Antibody Fv variants against a thioredoxin-like fold domain-containing protein

An asparagine, set in a loop between a histidine and the first of two closely spaced cysteines, marks the centre of this site. The target is a thioredoxin-like fold domain-containing protein, possibly one domain of it, and the binder is an antibody Fv. Every structure here is computed, and every gain, loss or tie in binding is an estimate rather than a measurement.

Target sequence: MGKLILLKKHNCTGCELVDLYLTNEGIHYHTYDVEAAPELAAKYGVMSVPVLLKLDDEGEEVDRIVGYAPDAISQMIE

Starting Fv: VH: EVQLVQSGAEVKKPGESLKISCKGSGYDFTLHWIGWVRQMPGKGLEWMGDIFPLTSKIYYSEKFKVQVTISADKSISTAYLQWSSLKASDTAMYYCARYAYTDDSYADYWGQGTLVTVSS VL: DIVMTQTPLSLSVTPGQPASISCRSSQSFPESIKYGLPHWYLQKPGQSPQLLIYEISNRFEGVPDRFSGSGSGTDFTLKISRVEAEDVGVYYCMQNYYTPTTFGQGTKVEIK

Folding the sequences together gives this model.
């Protein structure tokens, strides 16, 4: 089973819009604040926020979306 | 074009409540964080907190989170800062600031300030 | 809280001469990260703060090219290549990478 992980920070416009989109679609996902979990940002090479990661059951990255991109998000969660 | 217009100066006594406002125009108010910044007389700038009006997500400075309430009414493009019980130490200039529409937000436009004076 | 320490706190400059303001953070900003990087504001006498430089080195629209920013890690610098009378005021650095957002204590620039 894959996981959806949103890497975010405070005062991030796109982060709030991704949160709103996923919540409105009823999608289960986890959020991590990059300043509180810098090891996750480093592990996946995340240099900007928001980043929505799709992971496999071993925690390996399968796909990512950088920024608020509702069409791409819609395709990822299909 | 982009304007943040704050409510007028206030003179209050300790223990009184107060709600000051910041009305944004010339942009989509709901899509920009609004921050509140205090400047005590002759002092520097202090971040108090901010709000994302579309979702009402709020971040407070630990110093201020029990002292003030931040809110917004997106139907009238207005953010608010309010005190339930003012103290003399609340005497300051208060600014609202809009954050840029970016994922790495920074304050790009500021209101004119609201001077709040609290004295007995 | 992350402390942003500005030096000097006051600066008196002959018109046309350069000025340099330092901002040092109590924690490092990662060099590979492009978000939450320090910004610079000017508060002219009797006015609201205005954005000069965002994300270390980017001039905001309408800001003259005599203003420049640089830095990395813990050390950030605002430079004014030739100070003009309109540049008088208090300069603040600000960071928004670490929670909470914090400002430097300010550097007052005057013309002598």
């Amino acid at each position: 089973m894959g996981k959806l992980i949103l890497l975010k920070k405070h005062n991030c416009t796109g982060c709030e819009l991704v949160d709103l989109y996923l919540t409105n679609e009823g999608i289960h996902y986890h959020t991590y604040d990059v300043e509180a979990a810098p090891e996750l940002a480093a592990k996946y090479g995340v240099m900007s926020v928001p980043v929505l990661l799709k992971l496999d059951d071993e925690g390996e990255e399968v796909d990512r979306i950088v920024g608020y991109a509702p069409d791409a998000i819609s395709q990822m969660i299909e | 074009e982009v304007q943040l217009v704050q409510s007028g100066a206030e003179v209050k006594k300790p223990g009184e409540s107060l709600k000051i406002s910041c009305k944004g125009s010339g942009y989509d108010f709901t899509l920009h964080w609004i921050g509140w910044v205090r400047q005590m007389p002759g002092k520097g700038l202090e971040w108090m907190g901010d709000i994302f009006p579309l979702t009402s997500k709020i971040y407070y400075s630990e110093k201020f989170k029990v002292q003030v309430t931040i809110s917004a009414d997106k139907s009238i493009s207005t953010a608010y800062l309010q005190w339930s019980s003012l103290k003399a130490s609340d005497t300051a200039m208060y600014y609202c600031a809009r954050y840029a529409y970016t994922d790495d937000s920074y304050a790009d436009y500021w209101g004119q300030g609201t001077l709040v004076t609290v004295s007995s | 809280d992350i402390v942003m320490t500005q030096t000097p706190l006051s600066l008196s400059v002959t018109p046309g001469q350069p000025a340099s303001i330092s901002c040092r953070s109590s924690q490092s900003f990662p060099e590979s990260i492009k978000y939450g990087l320090p910004h610079w504001y000017l508060q002219k006498p009797g006015q609201s703060p205005q954005l000069l430089i965002y994300e270390i080195s980017n001039r905001f629209e309408g800001v003259p090219d005599r203003f420049s920013g640089s830095g990395s890690g813990t050390d950030f610098t605002l430079k004014i290549s030739r100070v003009e009378a309109e540049d008088v005021g208090v300069y603040y650095c600000m960071q928004n990478y670490y929670t909470p957002t914090t400002f430097g204590q300010g550097t007052k620039v005057e013309i002598k």

Numbering runs sequentially along each chain and follows no antibody scheme. In the starting model, both chains meet target His10 and Asn11. Heavy-chain loops also cover the target helix carrying Thr13 and Glu16, while light-chain loops reach target Glu35 and Met47. Each round is compared with the parent sequence, the best design up to that point.

Round 1. When you put heavy-chain p.Ala100Leu and light-chain p.Tyr98Arg into the binder, predicted affinity falls. In the parent, the CDR-H3 alanine grazes target Thr13, and the CDR-L3 tyrosine grazes target His10 and Glu35. The variant cannot be placed reliably, so its contacts are unknown. Either the added bulk or the new charge could be responsible, and neither mutation is kept.

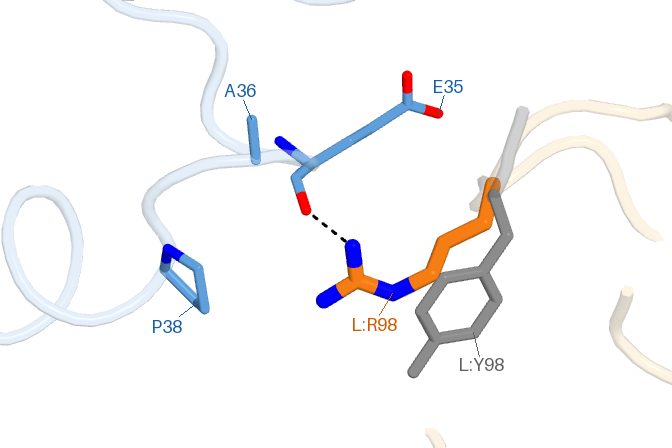
Light-chain p.Tyr98Arg, with the old side chain in gray, the new one in orange, and target Glu35, Ala36 and Pro38 in blue. Throughout, dashed lines are the polar contacts of just the one model drawn; the text follows the consensus of the predictions, so the two can differ.

Round 2. The verdict on light-chain p.Tyr98Gln is greatly improved predicted binding. Glutamine only brushes target Glu35 and gives up the tyrosine's faint contact with target His10. That histidine loses its hydrogen bond to light-chain Thr101, gains one to heavy-chain Asp50, and settles against heavy-chain Trp47. Removing the ring may let it seat better between the chains. This variant becomes the parent sequence.

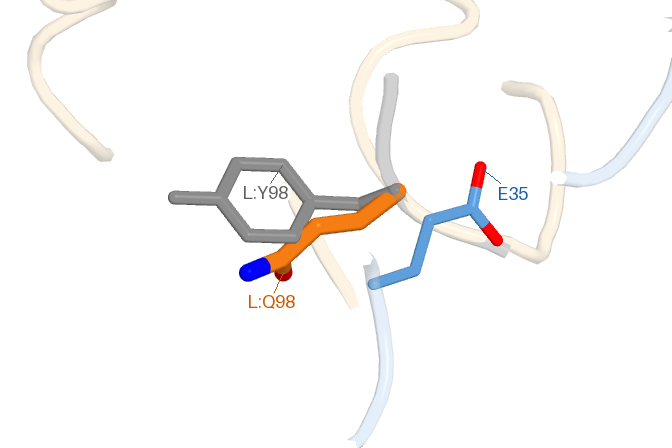
Light-chain p.Tyr98Gln beside target Glu35.

Round 3. Flagging heavy-chain p.Leu31Gln with heavy-chain p.Thr102Tyr: probably looser than the parent sequence, by prediction. In CDR-H1, glutamine rests on target Leu17, which leucine only skimmed. In CDR-H3, the threonine's backbone hydrogen bonds with target Thr13 give way to a marginal tyrosine contact. Replacing a small, branched residue with a large ring may shift the loop, though the two mutations cannot be separated. Both are dropped.

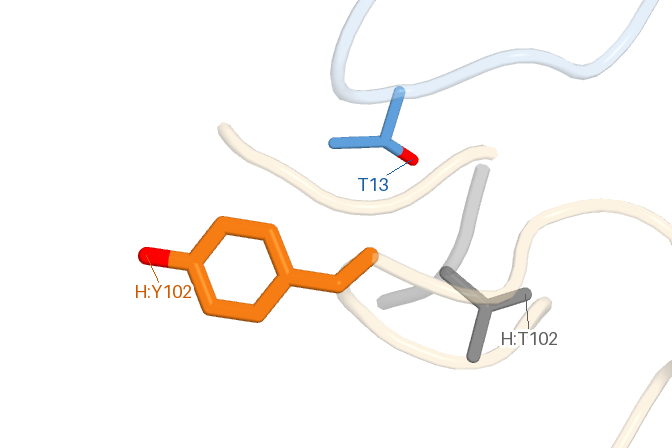
Heavy-chain p.Thr102Tyr beside target Thr13.

Round 4. The binder is altered by heavy-chain p.Tyr99Pro and light-chain p.Tyr97Phe, and its modelled grip is greatly loosened. The CDR-H3 tyrosine lies against target Asn11, whereas proline makes no lasting contact. The CDR-L3 ring stays at the fringe of target Glu35 with or without its hydroxyl. Proline removes a packing surface and constrains the backbone, making it a plausible but unproven cause. The parent sequence stands.

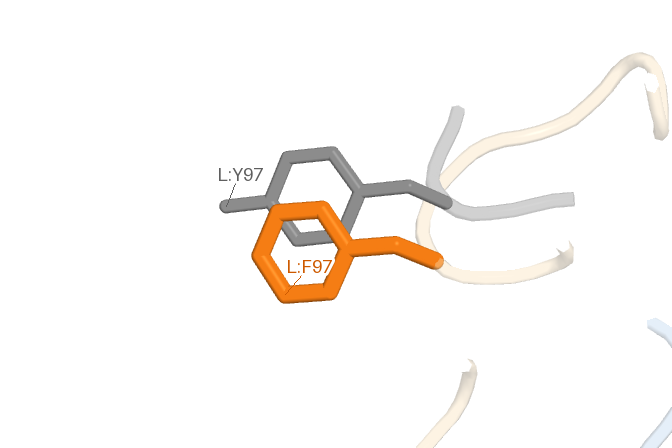
Light-chain p.Tyr97Phe, with no target residue near enough to draw.

Round 5. Taken alone, the heavy-chain p.Trp33Gly variant is expected to bind far less tightly than the parent sequence. This CDR-H1 tryptophan spans target Asn11 in the loop and target Glu16 in the helix, while glycine hardly reaches the asparagine. Heavy-chain Trp47 and Asp50 also stop packing against target His10. Losing the indole probably leaves a gap in the middle of the interface, and the mutation is discarded.

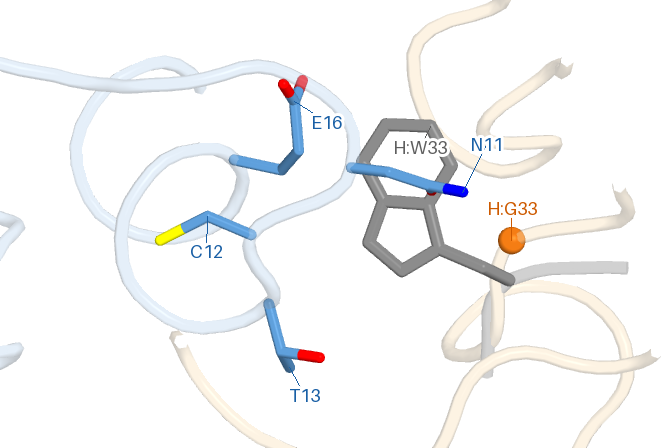
Heavy-chain p.Trp33Gly with target Asn11, Cys12, Thr13 and Glu16.

Round 6. When you put light-chain p.Ser32Asn into the binder, computed affinity rises. Both serine and asparagine make only glancing contact with target Met47, but their CDR-L1 neighbours engage more closely. Light-chain Ile33 and Lys34 now lie against that methionine, and the lysine also meets target Ser48. The benefit seems indirect, perhaps through a loop shape that better covers the hydrophobic side chain. The mutation joins the parent sequence.

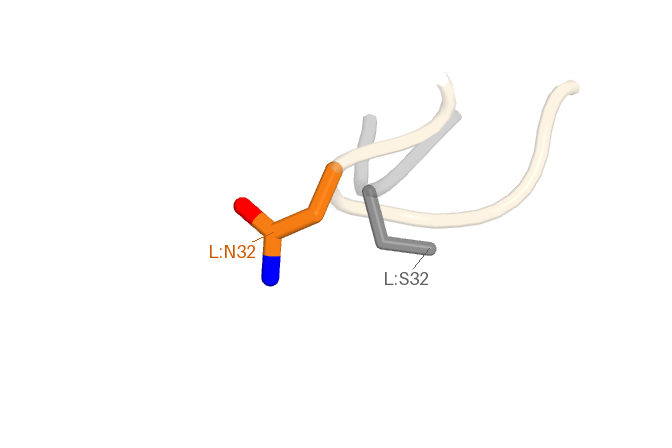
Light-chain p.Ser32Asn, with no target residue close enough to show.

Round 7. The verdict on heavy-chain p.Trp33His with heavy-chain p.Asp104Gln is essentially unchanged predicted binding. The smaller histidine ring keeps the packing on target Asn11 but loses target Glu16. In CDR-H3, glutamine gives up the aspartate's salt bridge to target Lys9 and only skims target Asn11 and Val49. Both mutations may be tolerated, or one may offset the other. Neither is carried forward.

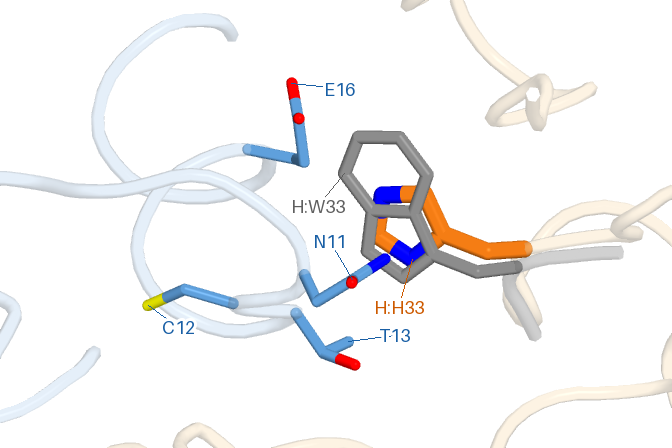
Heavy-chain p.Trp33His with target Asn11, Cys12, Thr13 and Glu16.

Round 8. Flagging heavy-chain p.Trp33Ser: probably looser than the parent sequence in the model. Where tryptophan covers target Asn11 and Glu16, serine holds no consistent contact. The hydrogen bonds to those residues from heavy-chain Asp50 and Thr55, respectively, also disappear. A short side chain apparently cannot replace the indole's broad surface, so tryptophan stays.

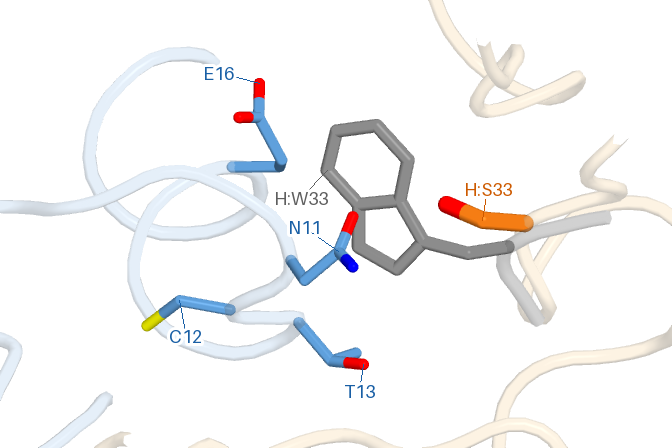
Heavy-chain p.Trp33Ser with target Asn11, Cys12, Thr13 and Glu16.

Round 9. The binder is altered by heavy-chain p.Tyr59His and heavy-chain p.Asp104Ser. Its predicted grip is thereby tightened. In CDR-H2, the tyrosine's packing on target His10 becomes a light touch on target His10 and Asn11, while serine forfeits the salt bridge to target Lys9. These local losses do not explain the gain. Elsewhere, heavy-chain Leu31 takes over from heavy-chain Thr102 in making a backbone hydrogen bond to target Thr13, and it also packs against target Leu17. The smaller side chains may let the loops resettle, and both mutations enter the parent sequence.

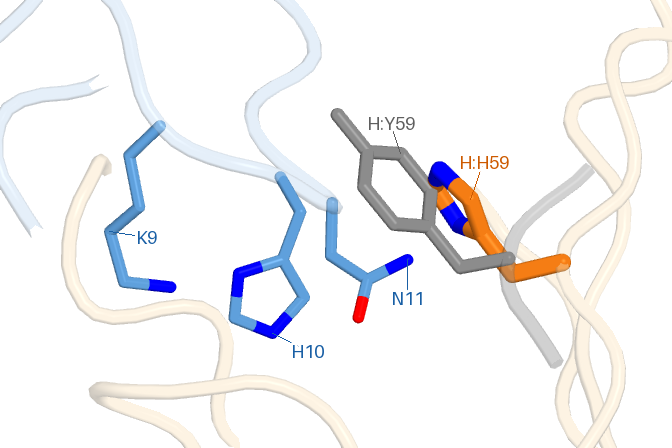
Heavy-chain p.Tyr59His with target Lys9, His10 and Asn11.

Round 10. Taken together, heavy-chain p.Trp33Gly and heavy-chain p.His59Thr are expected to give far weaker binding than the parent sequence. Threonine packs against target His10, which histidine only brushed, but glycine again abandons the packing across target Asn11 and Glu16. Given round 5, the missing indole is probably enough to account for the loss. Neither mutation is retained.

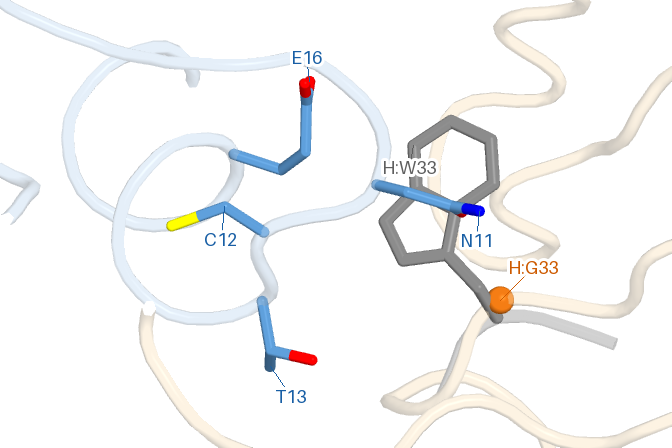
Heavy-chain p.Trp33Gly near target Asn11, Cys12, Thr13 and Glu16.

Round 11. When you put light-chain p.Lys34Gly into the binder, predicted affinity falls sharply. In the current parent, this CDR-L1 lysine only grazes target Met47. Glycine gains a backbone-to-backbone hydrogen bond with that residue, while heavy-chain Ser105 loses its hydrogen bond to target Lys9. The contacts hardly explain so large a drop, although glycine could make the loop more flexible and costlier to order. Lysine stays.

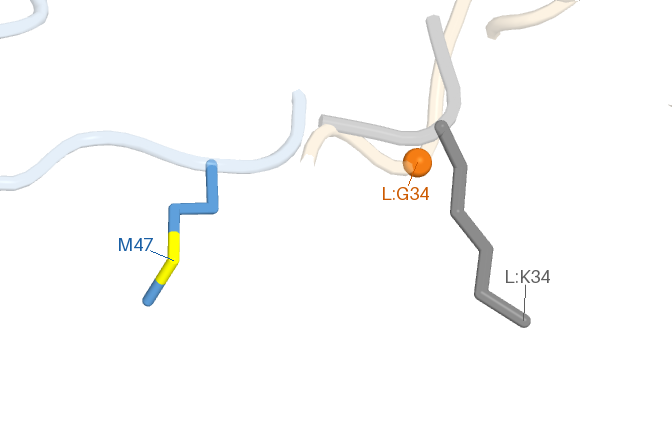
Light-chain p.Lys34Gly beside target Met47.

Round 12. The verdict on heavy-chain p.Phe52His with heavy-chain p.Tyr101Phe is greatly reduced computed binding. Both parent rings lie on the target helix, the CDR-H2 phenylalanine against Thr13 and Glu16 and the CDR-H3 tyrosine against Thr13 and Leu17. No dependable arrangement emerges for the variant. A smaller, more polar histidine may cover the helix less well, and the missing hydroxyl may also matter. The parent sequence is unchanged.

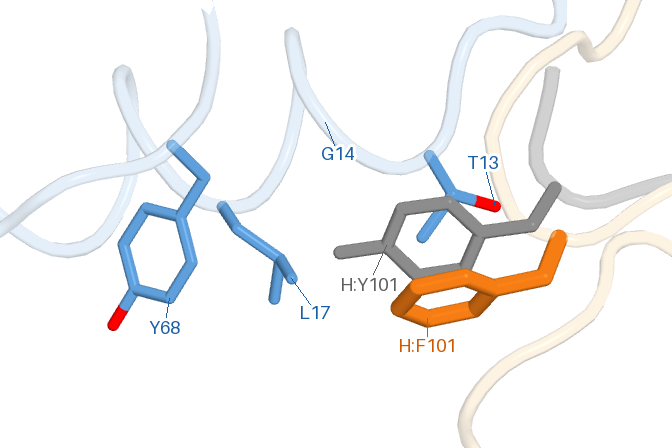
Heavy-chain p.Tyr101Phe, laid onto the earlier design's pose, with target Thr13, Gly14, Leu17 and Tyr68.

Round 13. Flagging heavy-chain p.Trp33Tyr: predicted to be far looser than the parent sequence. Tryptophan lies across target Asn11 and Glu16, but the tyrosine complex is too uncertain to read. Aromatic character alone seems insufficient here. The fit may depend on ring shape, since histidine was tolerated in round 7, albeit alongside another mutation. Tryptophan is kept.

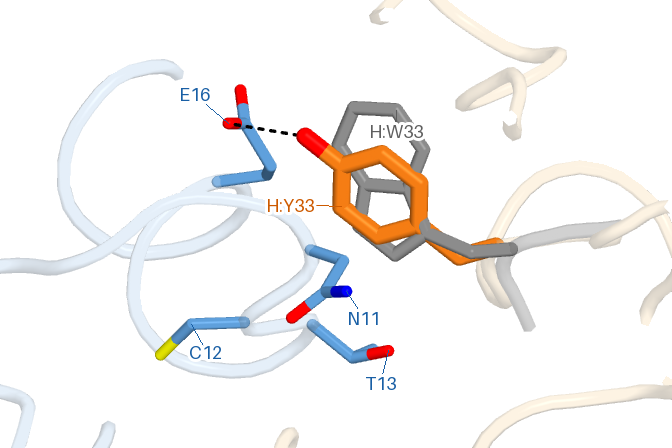
Heavy-chain p.Trp33Tyr with target Asn11, Cys12, Thr13 and Glu16.

Round 14. The binder is altered by heavy-chain p.Phe52Asp and light-chain p.Ile33Gln, and its modelled grip is greatly loosened. In the parent, phenylalanine covers target Thr13 and Glu16, and the CDR-L1 isoleucine meets target Met47. The variant has no trustworthy placement. Both mutations swap hydrophobic packing for polar groups, and aspartate could also repel target Glu16, so either may contribute. Both are set aside.

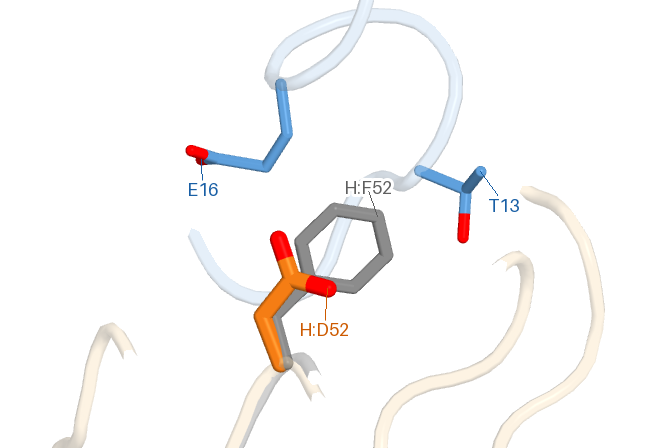
Heavy-chain p.Phe52Asp, laid onto the earlier design's pose, with target Thr13 and Glu16.

Round 15. Taken alone, the heavy-chain p.Tyr101Phe variant may well bind less tightly than the parent sequence, according to the prediction. Phenylalanine preserves the packing on target Thr13 and Leu17 and adds target Gly14, so the contacts do not explain the decline. The loss is smaller than in round 12, suggesting that heavy-chain p.Phe52His added a cost there. Tyrosine remains.

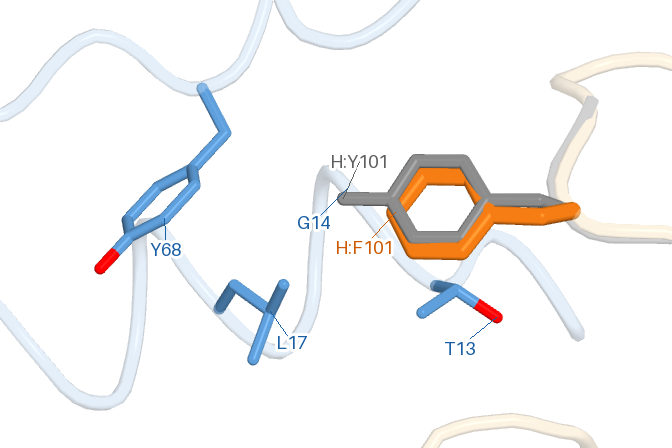
Heavy-chain p.Tyr101Phe with target Thr13, Gly14, Leu17 and Tyr68.

Round 16. When you put light-chain p.Tyr35Lys into the binder, computed affinity falls steeply. This CDR-L1 tyrosine nestles among target Lys9, Val34, Met47, Ser48 and Val49, whereas the lysine variant cannot be positioned with confidence. A flexible, charged chain probably suits this largely nonpolar patch poorly, especially beside target Lys9. The mutation is not kept.

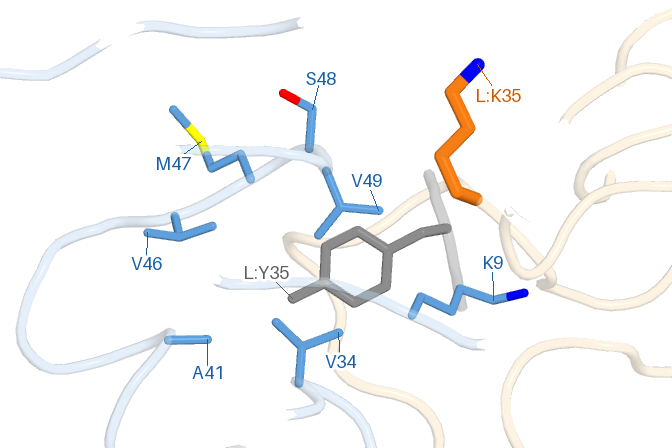
Light-chain p.Tyr35Lys, laid onto the earlier design's pose, with target residues including Lys9, Val34, Met47, Ser48 and Val49.

Round 17. The verdict on heavy-chain p.Tyr99Gln with light-chain p.Tyr97Asn is much weaker predicted binding. Glutamine retains the packing on target Asn11 and adds a hydrogen bond to it, as does heavy-chain His59, while light-chain Asn96 loses its own. In CDR-L3, the tyrosine's packing on target Glu35 fades to faint contacts with target Lys9, His10 and Glu35. The new hydrogen bonds apparently do not repay the loss of two rings, though neither mutation is isolated. The parent sequence stands.

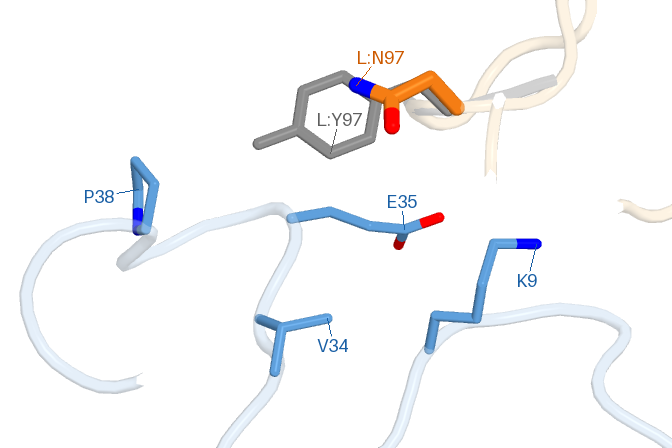
Light-chain p.Tyr97Asn with target Lys9, Val34, Glu35 and Pro38.

The best design overall is the round 9 variant, carrying light-chain p.Ser32Asn and p.Tyr98Gln with heavy-chain p.Tyr59His and p.Asp104Ser. It is predicted to bind far better than the starting Fv, and its interface is modelled with confidence.

Final Fv: VH: EVQLVQSGAEVKKPGESLKISCKGSGYDFTLHWIGWVRQMPGKGLEWMGDIFPLTSKIHYSEKFKVQVTISADKSISTAYLQWSSLKASDTAMYYCARYAYTDSSYADYWGQGTLVTVSS VL: DIVMTQTPLSLSVTPGQPASISCRSSQSFPENIKYGLPHWYLQKPGQSPQLLIYEISNRFEGVPDRFSGSGSGTDFTLKISRVEAEDVGVYYCMQNYQTPTTFGQGTKVEIK

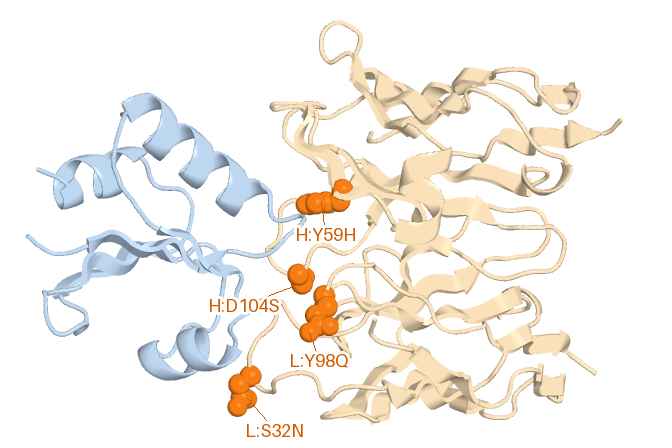
The whole final complex, with the target in pale blue, the binder in pale orange, and side chains that differ from the start as orange spheres.

For this target, the predictions favor aromatic packing around a hydrogen-bonded centre. Target Asn11 is flanked by heavy-chain Trp33 and Tyr99, with heavy-chain Asp50 and Ser105 and light-chain Asn96 as polar partners. The target helix is best served by heavy-chain Phe52 and Tyr101, hydroxyl included, while heavy-chain Leu31 meets target Leu17 and heavy-chain Lys57 forms a salt bridge with target Glu16. The patch around target Met47 takes the ring of light-chain Tyr35 and the hydrophobic side chain of light-chain Ile33.

At the edges, the predictions favor modest polar side chains: light-chain Asn32 and Gln98, and heavy-chain His59 and Ser104 as a pair. They argue against glycine, serine or tyrosine at heavy-chain position 33, glycine at light-chain position 34, and lysine at light-chain position 35. Replacing the rings at heavy-chain positions 52 and 99 also looks unfavorable, although that evidence comes only from paired mutations.